# Refining a minibinder against a Bacillales cytoplasmic protein

The surface that the binder covered was a patchwork of loops, strands and helices. A glycine-rich loop offered backbone groups and a valine, with lysines close by. The strands contributed largely polar side chains, and a helical stretch displayed a valine and a leucine next to an aspartate. This surface belonged to a cytoplasmic protein from Bacillales, whose sequence below may represent just one domain.

Target sequence: MQMYVGLLRGVNVGGKNKIKMADLKLLLENMRFTHVRTVLQSGNVVFASSEAREWIEARIQEEIGNTFGFKPNVMLRTAQEMNAIVAGCPYDAAALKEGEGIQITMYKGEPSPDTASILSNGMQEVDEFQIQGREIYCLYRQSVLDSKLANNFQKLGSNVTTRNWNTMTKLAALVSELDDFLQRENGNGND

The binder was a helical minibinder of 63 residues.

Starting sequence: SEEEFEKRLDELMESFKEMDDDEVFEAIDKFMEDLSDDQMDRLFDKFKKENPKAFFGFKMSRQ

Folding the sequences together gives this model.
């Protein structure tokens, strides 16, 4: 039994793919996930499960399709993976200037070998990115409206999803707190 | 009421003038709670019209 973060691509974006988070929470509880929490309105969920990752992703996507009428890709990370993603950020969030921002893009699977060339095509020098495992960290020093790098992320398709730094740190903190609670509950069962 | 919703929507848009993008995104998330589908559409139509730069950033941070 371990804690997961589930990131649903494209939920409640600009009035499209509307899901009420209370309905999403109930769906997950009815699927027998436990410790279910939602964060913000963008399809971020936290829950406990002992099932295999790919099985969880496929089940959630299918049941959202059956209940809400569209099948968002689901990116799962364990509590340990979320902590590693936030701790591994190569950019200093405390040093961000006004108008700068960090975004983290997460793959459902593995990045293709051409990901770096797709992202770097025509990008301005003020923007930066780094690929680390299944994550891509971006530092924007301009509006994303003006960013070629931001446009290039759209070329990666539906097997990625992006969250800003504030969302990622909230998710990491919540899932870590719940994971600590879950481990204490399980540790008492042998004594 | 419809009049109360329009007042809340106008106040939200006015408040963005004193906010950075992260504050705007959080305010939008809180405002979206418990909206009808029609109210959601009206929110995002007004957000896109009045602050297209922040609206695009909002979308990019959630796709």
């Amino acid at each position: 039994m371990q804690m997961y973060v589930g990131l649903l691509r494209g939920v409640n974006v600009g009035g499209k793919n509307k899901i009420k988070m209370a309905d999403l929470k109930l769906l997950l509880e009815n699927m027998r996930f436990t410790h279910v929490r939602t964060v913000l309105q963008s399809g971020n969920v936290v829950f406990a499960s002992s099932e295999a990752r790919e099985w969880i992703e496929a089940r959630i996507q299918e049941e959202i399709g059956n209940t809400f009428g569209f099948k968002p890709n689901v990116m799962l990370r364990t509590a340990q993976e979320m902590n590693a993603i936030v701790a591994g950020c190569p950019y200093d969030a405390a040093a961000l200037k006004e108008g700068e921002g960090i975004q983290i893009t997460m793959y459902k699977g593995e990045p293709s070998p051409d990901t770096a060339s797709i992202l770097s095509n025509g990008m301005q020098e003020v923007d930066e990115f780094q690929i680390q495992g299944r994550e891509i960290y971006c530092l924007y020093r301009q509006s994303v409206l003006d960013s070629k790098l931001a446009n290039n992320f759209q070329k990666l398709g539906s097997n990625v999803t992006t969250r800003n730094w504030n969302t990622m740190t909230k998710l990491a903190a919540l899932v870590s707190e719940l994971d600590d609670f879950l481990q204490r509950e399980n540790g008492n069962g042998n004594d | 009421s419809e009049e109360e919703f329009e007042k809340r929507l106008d106040e939200l848009m006015e408040s963005f003038k004193e906010m950075d993008d992260d504050e705007v995104f959080e305010a939008i998330d809180k405002f979206m709670e418990d909206l009808s589908d029609d109210q959601m559409d009206r929110l995002f139509d007004k957000f896109k019209k009045e602050n297209p730069k922040a609206f695009f950033g909002f979308k990019m941070s959630r796709q």

All structures and binding effects described here were computed, and none was measured. Each candidate was made from the best design so far, called the incumbent, and compared with it.

At the start, the binder's second helix lay against target Leu40 and Gln41, and its third helix met target Gly14, Gly15 and Lys18. Its fourth helix ran past target Val144 and Leu145, ending in backbone hydrogen bonds with target Gly10 and Thr162.

## Asp22Ile, Phe25Leu, Leu35His and Lys59Glu

The first candidate combined Asp22Ile, Phe25Leu, Leu35His and Lys59Glu, and was far less likely to bind, by the model. In the starting binder, Asp22 had hydrogen-bonded to target Asn166, and Phe25 had grazed target Asn164. The backbone of binder Leu35 had bonded to target Lys20, while binder Lys59 had rested on target Val13.

The candidate could not be placed reliably on the target, so its new contacts were unknown, and no single mutation could be blamed. The starting design remained the incumbent.

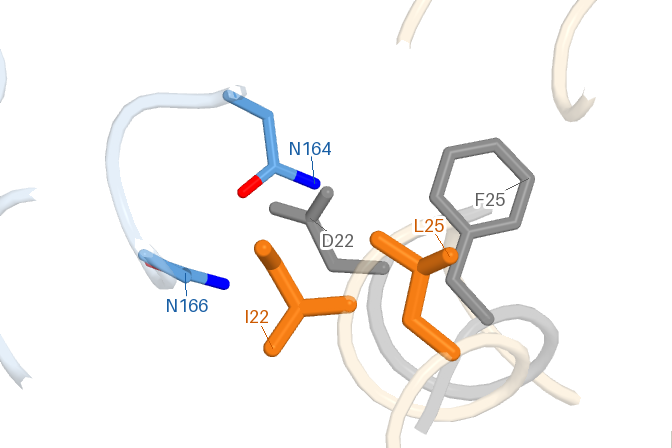
Asp22Ile and Phe25Leu are overlaid on the earlier design's pose near target Asn164 and Asn166, with old side chains gray, new ones orange and target residues blue. These views use one predicted model apiece and draw its polar contacts as dashes; the text counts only contacts that most of the models share.

## Lys53Arg

Lys53Arg, in the fourth helix, left the modelled likelihood of binding about the same. The lysine had leaned against target Ser143 and Leu145. Arginine kept the leucine contact, hydrogen-bonded to the serine and formed a salt bridge with target Asp146.

Elsewhere, binder Ser61 lost touch with target Asn164, and binder Arg62 lost its backbone bond to target Thr162. Gains and losses may have cancelled, and the mutation was not adopted.

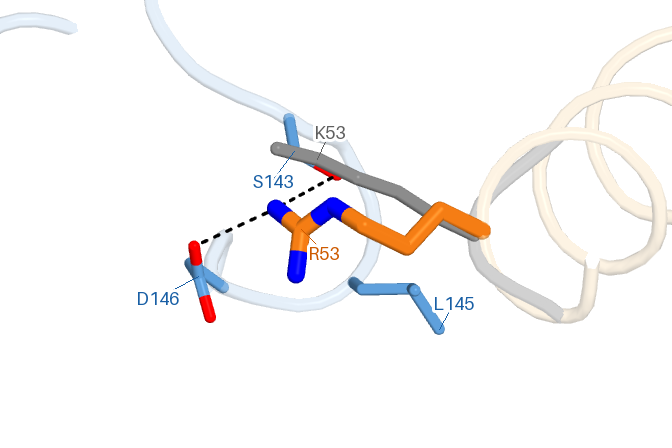
Lys53Arg is shown beside target Ser143, Leu145 and Asp146.

## Phe55Tyr

With Phe55Tyr, also in the fourth helix, the binder was about as likely to bind as before, by the model. Adding a hydroxyl to the ring turned a glancing contact with target Gly14 into a fuller one. However, binder Ser61 parted from target Asn164, and the backbone of binder Arg62 no longer bonded to target Arg163. The incumbent stayed.

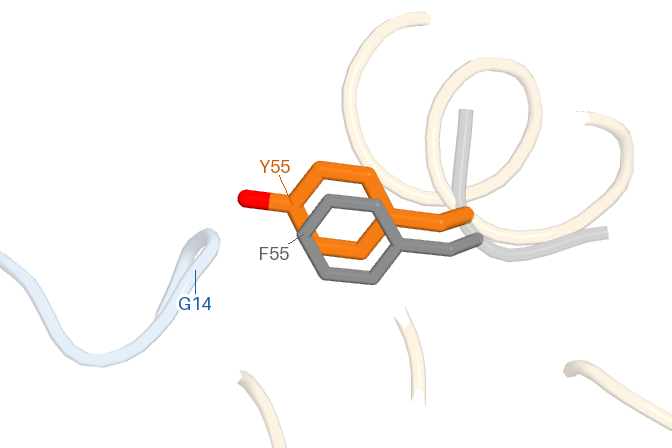
Phe55Tyr is shown next to target Gly14.

## Glu26Trp, Glu33Leu, Leu35Asp and Phe56Met

Together, Glu26Trp, Glu33Leu, Leu35Asp and Phe56Met made binding far less likely in the model. Binder Glu26 had formed a salt bridge with target Lys170, which tryptophan cannot do. In the binder's loop, Glu33 had brushed target Gln41 and Leu35 had made its backbone bond to target Lys20. Binder Phe56 had covered target Val144 and Leu145.

No dependable pose emerged, and the candidate was dropped. Like the first candidate it altered binder Leu35, but the accompanying mutations prevented any verdict on that position.

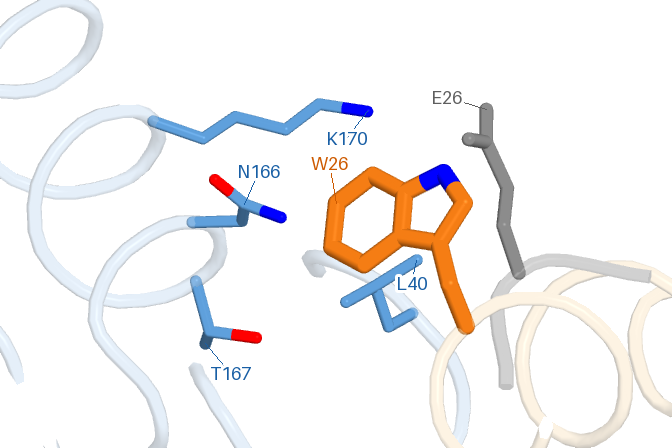
Glu26Trp is shown with target Leu40, Asn166, Thr167 and Lys170.

## Gly57Asn

Gly57Asn made the binder more likely to bind, by the model. With no side chain, this fourth-helix glycine had scarcely reached target Gln103 and Val144. Asparagine hydrogen-bonded to the glutamine and lay against the valine. Binder Phe44 and Phe58 also gained contact with target Val13, and binder Met60 with target Gln154.

The added reach may have helped, as may the removal of glycine, whose flexibility tends to destabilize helices. This candidate became the incumbent.

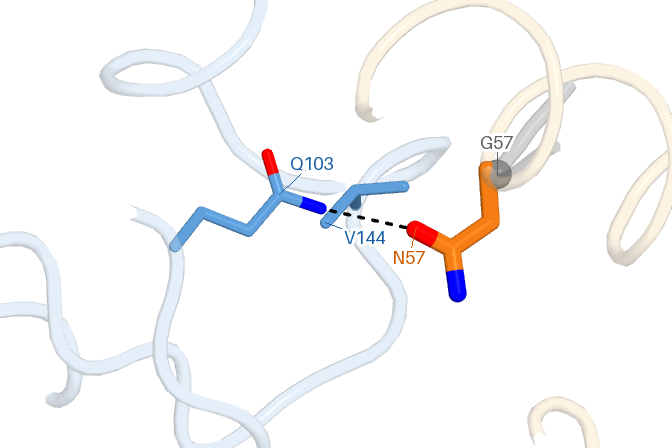
Gly57Asn is shown beside target Gln103 and Val144.

## Asp37Ser

The model found Asp37Ser, in the third helix, about as likely to bind as the new incumbent. Aspartate had rested against target Lys18, whereas serine hydrogen-bonded to that lysine through both backbone and side chain. Those bonds may only have compensated for removing a negative charge near a positive one. The binder kept Asp37.

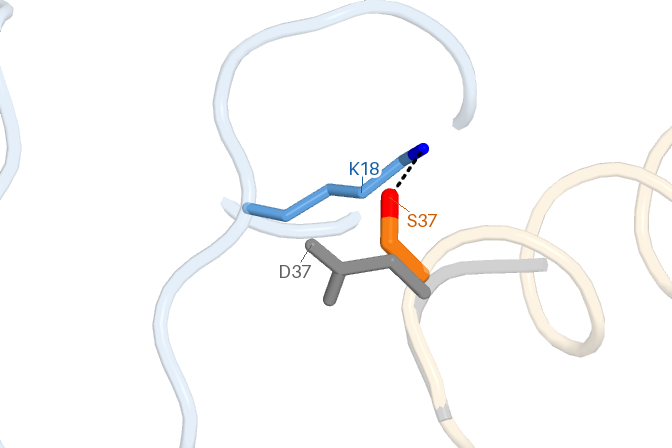
Asp37Ser is shown with target Lys18.

## Asn57Gln

Lengthening the amide side chain with Asn57Gln made little difference to the predicted chance of binding. Glutamine still touched target Val144 but did not hydrogen-bond to target Gln103. Binder Asp29 gained a bond to the backbone of target Gln41, while binder Phe58 left target Val13 and binder Arg62 lost its backbone bond to target Gly10.

Since either amide served, the bond to target Gln103 was probably not the main advantage over glycine. Asparagine was retained.

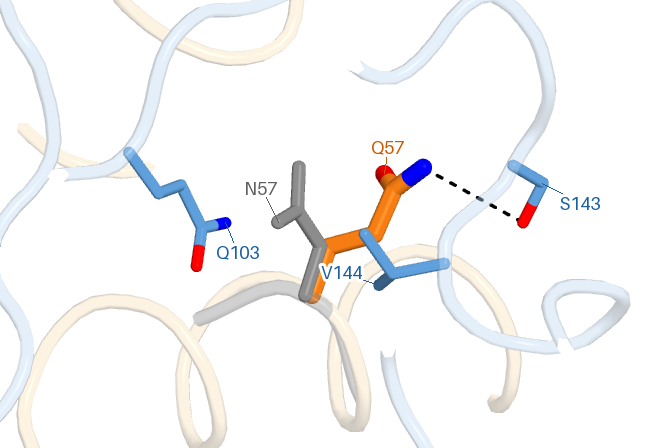
Asn57Gln is shown near target Gln103, Ser143 and Val144.

## Arg62Phe

Arg62Phe, at the end of the fourth helix, raised the modelled likelihood of binding. Arginine had touched target Val13 and Ser42, with its backbone bonded to target Gly10, Thr162 and Arg163. Phenylalanine kept only the Gly10 bond, but nestled among target Asn12, Val13, Gln41 and Ser42. A rigid, flat ring plausibly filled the space between these loops better than a flexible, charged chain.

Elsewhere, binder Asp29 bonded to the backbone of target Gln41, binder Lys53 met target Ser143, and binder Phe44 traded target Val13 for Gly15. Binder Asn57 lost its contacts with target Gln103 and Val144, suggesting that they were dispensable. The candidate became the incumbent, carrying Gly57Asn and Arg62Phe.

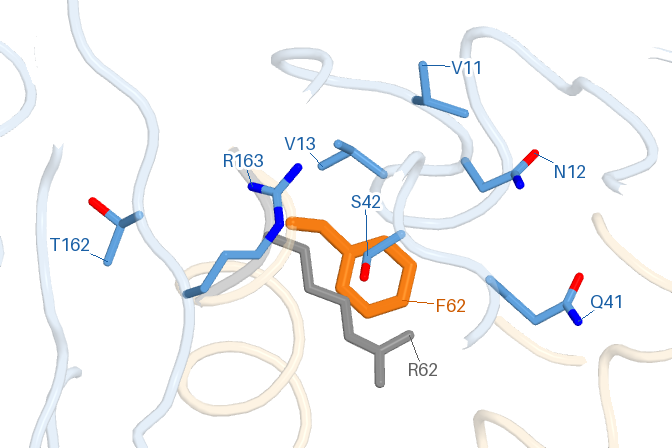
Arg62Phe is shown among target Asn12, Val13, Gln41, Ser42, Thr162 and Arg163.

## Phe55Tyr alongside Gly57Asn and Arg62Phe

Tried on this incumbent, Phe55Tyr again left the binder about equally likely to bind, by the model. This time phenylalanine sat against target Gly14 and tyrosine only skimmed it, reversing the earlier pattern. The closeness of that contact therefore seemed to matter little, and the binder kept Phe55.

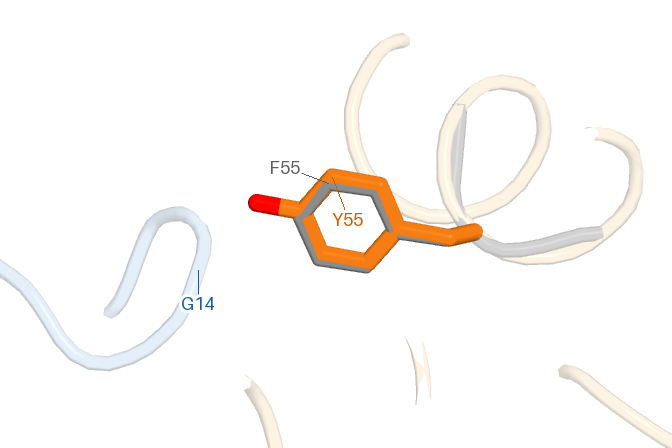
Phe55Tyr is shown beside target Gly14.

## Val24Ile, Met40Leu, Lys53Arg and Phe56Ala

A candidate carrying Val24Ile, Met40Leu, Lys53Arg and Phe56Ala was more likely to bind, according to the model. Binder position 24 had no steady target contact before or after, and binder position 40 lay against target Lys18 either way. Binder Lys53 already had a salt bridge to target Asp146, which arginine kept while adding a hydrogen bond to target Ser143. Binder Ala56 still touched target Leu145 despite its small size, and binder Phe44 shifted back from target Gly15 to Val13.

Alanine and leucine both suit helices, so the benefit may have arisen partly within the binder. No mutation could take the credit, and Lys53Arg alone had been neutral earlier. All four were carried forward.

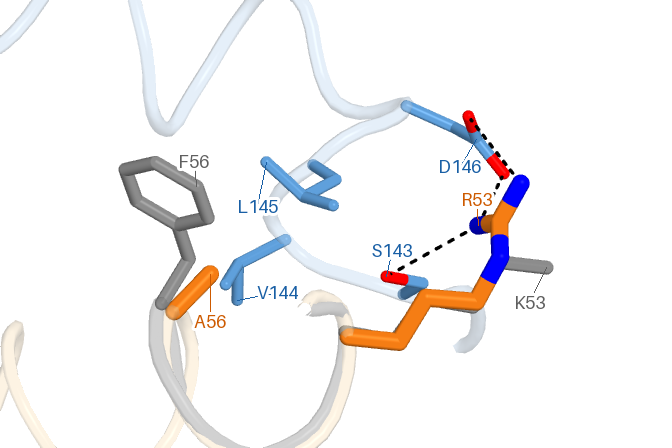
Lys53Arg and Phe56Ala are shown with target Ser143, Val144, Leu145 and Asp146.

## Phe62Lys

Phe62Lys made binding less likely, by the model. Lysine kept the backbone bond to target Gly10 and the contacts with target Val13 and Ser42. It even added hydrogen bonds to target Ser42 and Thr162, but gave up the ring's contacts with target Asn12 and Gln41. Binder Met32, Lys59 and Met60 also lost touch with target Asn12, Val13 and Gln103, respectively.

Both long, positive side chains had now fared worse than phenylalanine, suggesting that aromatic packing mattered more here than extra hydrogen bonds. Phenylalanine stayed.

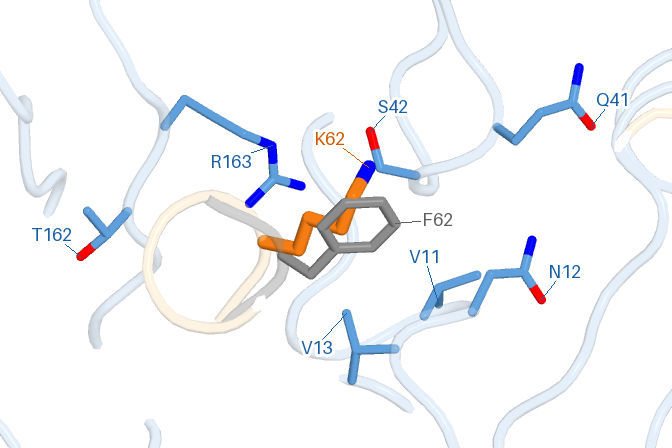
Phe62Lys is shown among target Asn12, Val13, Gln41, Ser42 and Thr162.

## Arg53Tyr

After Arg53Tyr, the computed likelihood of binding was essentially unchanged. Arginine's salt bridge to target Asp146 and hydrogen bond to target Ser143 disappeared. Tyrosine instead lay across target Ser143, Leu145 and Asp146 and hydrogen-bonded to the aspartate, while the backbone of binder Gln63 gained a bond to target Arg9. A positive charge thus appeared optional at binder position 53, though the incumbent kept arginine.

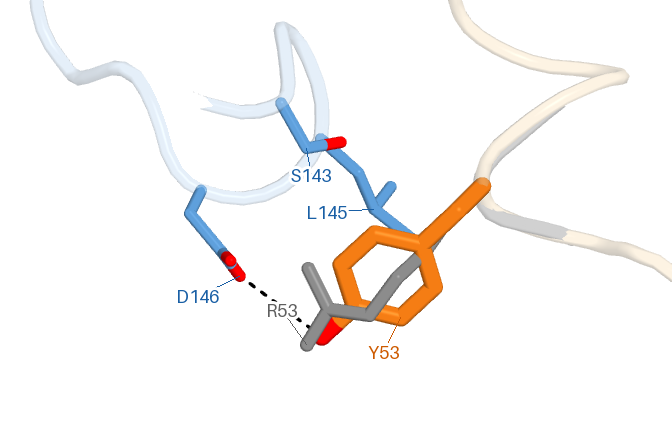
Arg53Tyr is shown beside target Ser143, Leu145 and Asp146.

## Phe44Tyr

Phe44Tyr, in the third helix, was neither clearly more nor less likely to bind in the model. Tyrosine preserved the ring's contacts with target Val13 and Gly14, and also reached target Asn12 and bonded to its backbone. Binder Met32 lost contact with that same asparagine, so one interaction may simply have replaced another. The mutation was not kept.

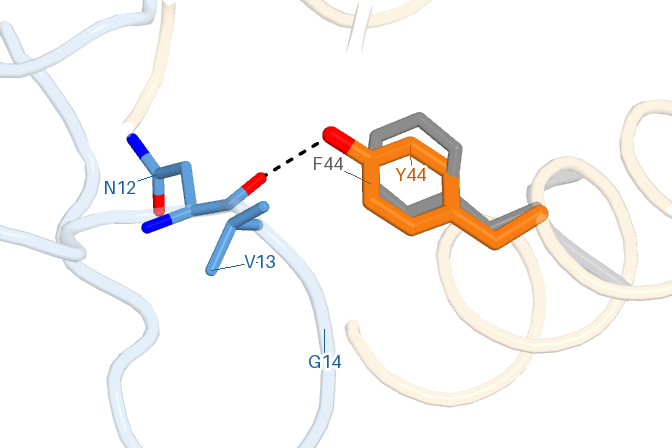
Phe44Tyr is shown with target Asn12, Val13 and Gly14.

## Glu26Ser

Shortening a second-helix side chain with Glu26Ser left binding about as likely, by the model. In this incumbent, the glutamate only grazed target Leu40 and Lys170, having lost its original salt bridge. Serine made no steady target contact, and binder Ser61 lost a hydrogen bond to target Gln103. Binder position 26 appeared peripheral, and the incumbent stood.

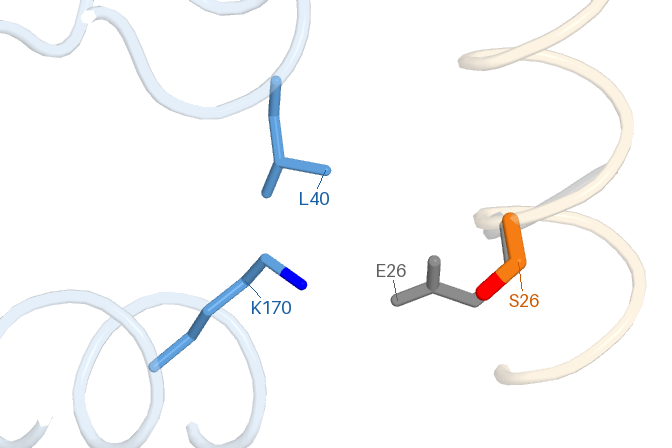
Glu26Ser is shown near target Leu40 and Lys170.

## Asp29Ser, Leu40Phe, Pro52Leu and Gln63Leu

The combination of Asp29Ser, Leu40Phe, Pro52Leu and Gln63Leu was far less likely to bind, by the model. Binder Asp29 had pressed against target Leu40 and Gln41 and bonded to the latter's backbone, whereas serine hardly reached either. Binder Phe40 added target Asn12 and Gly14 to the existing Lys18 contact, while binder Met32 lost target Asn12. Binder Leu52 met target Leu145 more fully than proline had, and binder Leu63 preserved the backbone bonds to target Thr161 and Thr162.

Losing the aspartate's hold or crowding the glycine-rich loop could have caused the drop, but neither change was tested alone. None of the mutations was kept.

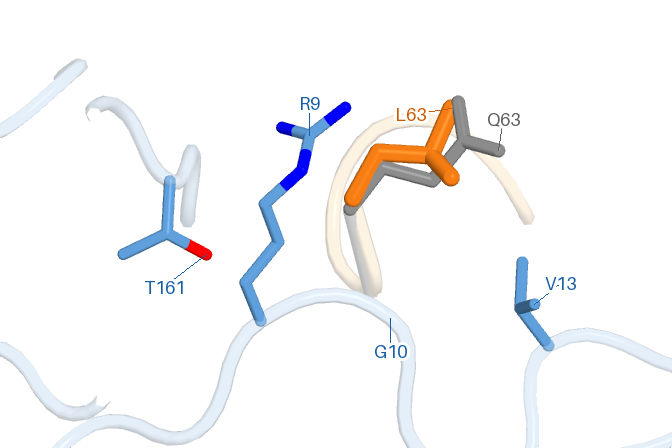
Gln63Leu is shown with target Arg9, Gly10, Val13 and Thr161.

## Phe25Asp

Phe25Asp lowered the modelled likelihood of binding. This second-helix phenylalanine had only brushed target Leu40, Asn164 and Thr167, and aspartate formed a hydrogen bond to the asparagine. Binder Ser61 gained a backbone bond to target Arg163 but lost its bond to target Gln103. Binder Met32 parted from target Asn12, and binder Arg53 stopped bonding to target Ser143.

The ring may have supported the binder's own fold, or the new charge may have been costly to shield from water. The incumbent was retained.

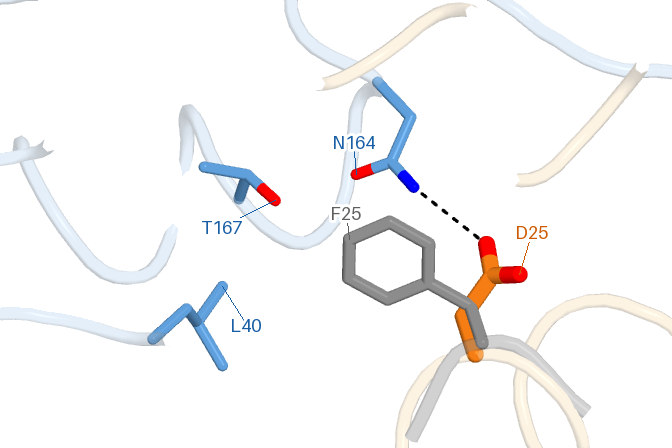
Phe25Asp is shown near target Leu40, Asn164 and Thr167.

## The resulting design

The best design carried Val24Ile, Met40Leu, Lys53Arg, Phe56Ala, Gly57Asn and Arg62Phe. By the model, it was far more likely to bind than the starting design, and its interface was predicted with confidence.

Final sequence: SEEEFEKRLDELMESFKEMDDDEIFEAIDKFMEDLSDDQLDRLFDKFKKENPRAFANFKMSFQ

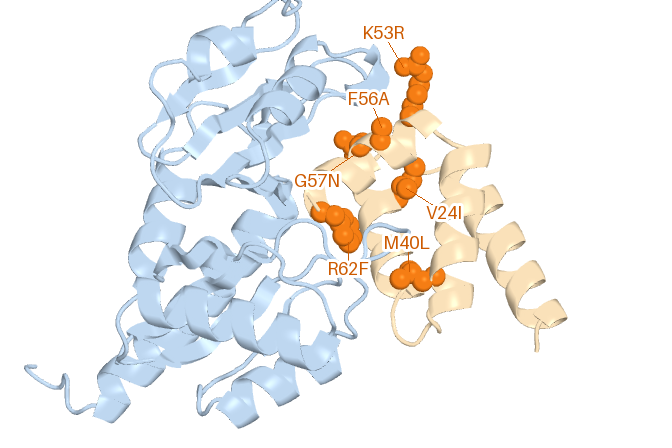
The whole final complex is shown with the target pale blue, the binder pale orange and the side chains that differ from the start as orange spheres.

## What this target wants from a binder

The predictions favored an interface built around the binder's C-terminal end. The clearest preference was for phenylalanine over arginine or lysine at binder position 62, among target Asn12, Val13, Gln41 and Ser42. Beside it, the binder's hydrophobic Met60 contacted target Gln103, Tyr140, Val144 and Ala150, while its small, polar Ser61 and the backbone of its Gln63 hydrogen-bonded to the target's strands.

Earlier in that helix, the predictions favored an amide side chain over glycine at binder position 57. Alanine sufficed at position 56, and position 53 accepted lysine, arginine or tyrosine. In the binder's other helices, Asp29 and Met32 met target Gln41, an aromatic ring at position 44 covered target Val13 and Gly14, and Asp37, Leu40 and Asp41 surrounded target Lys18. Several of these were never varied alone, so their requirements remained uncertain.

The predictions argued against a long, positive side chain at binder position 62 and against aspartate at position 25. They also advised caution in changing several interface residues at once, and gave little reward for extra hydrogen bonds that came at the expense of existing packing.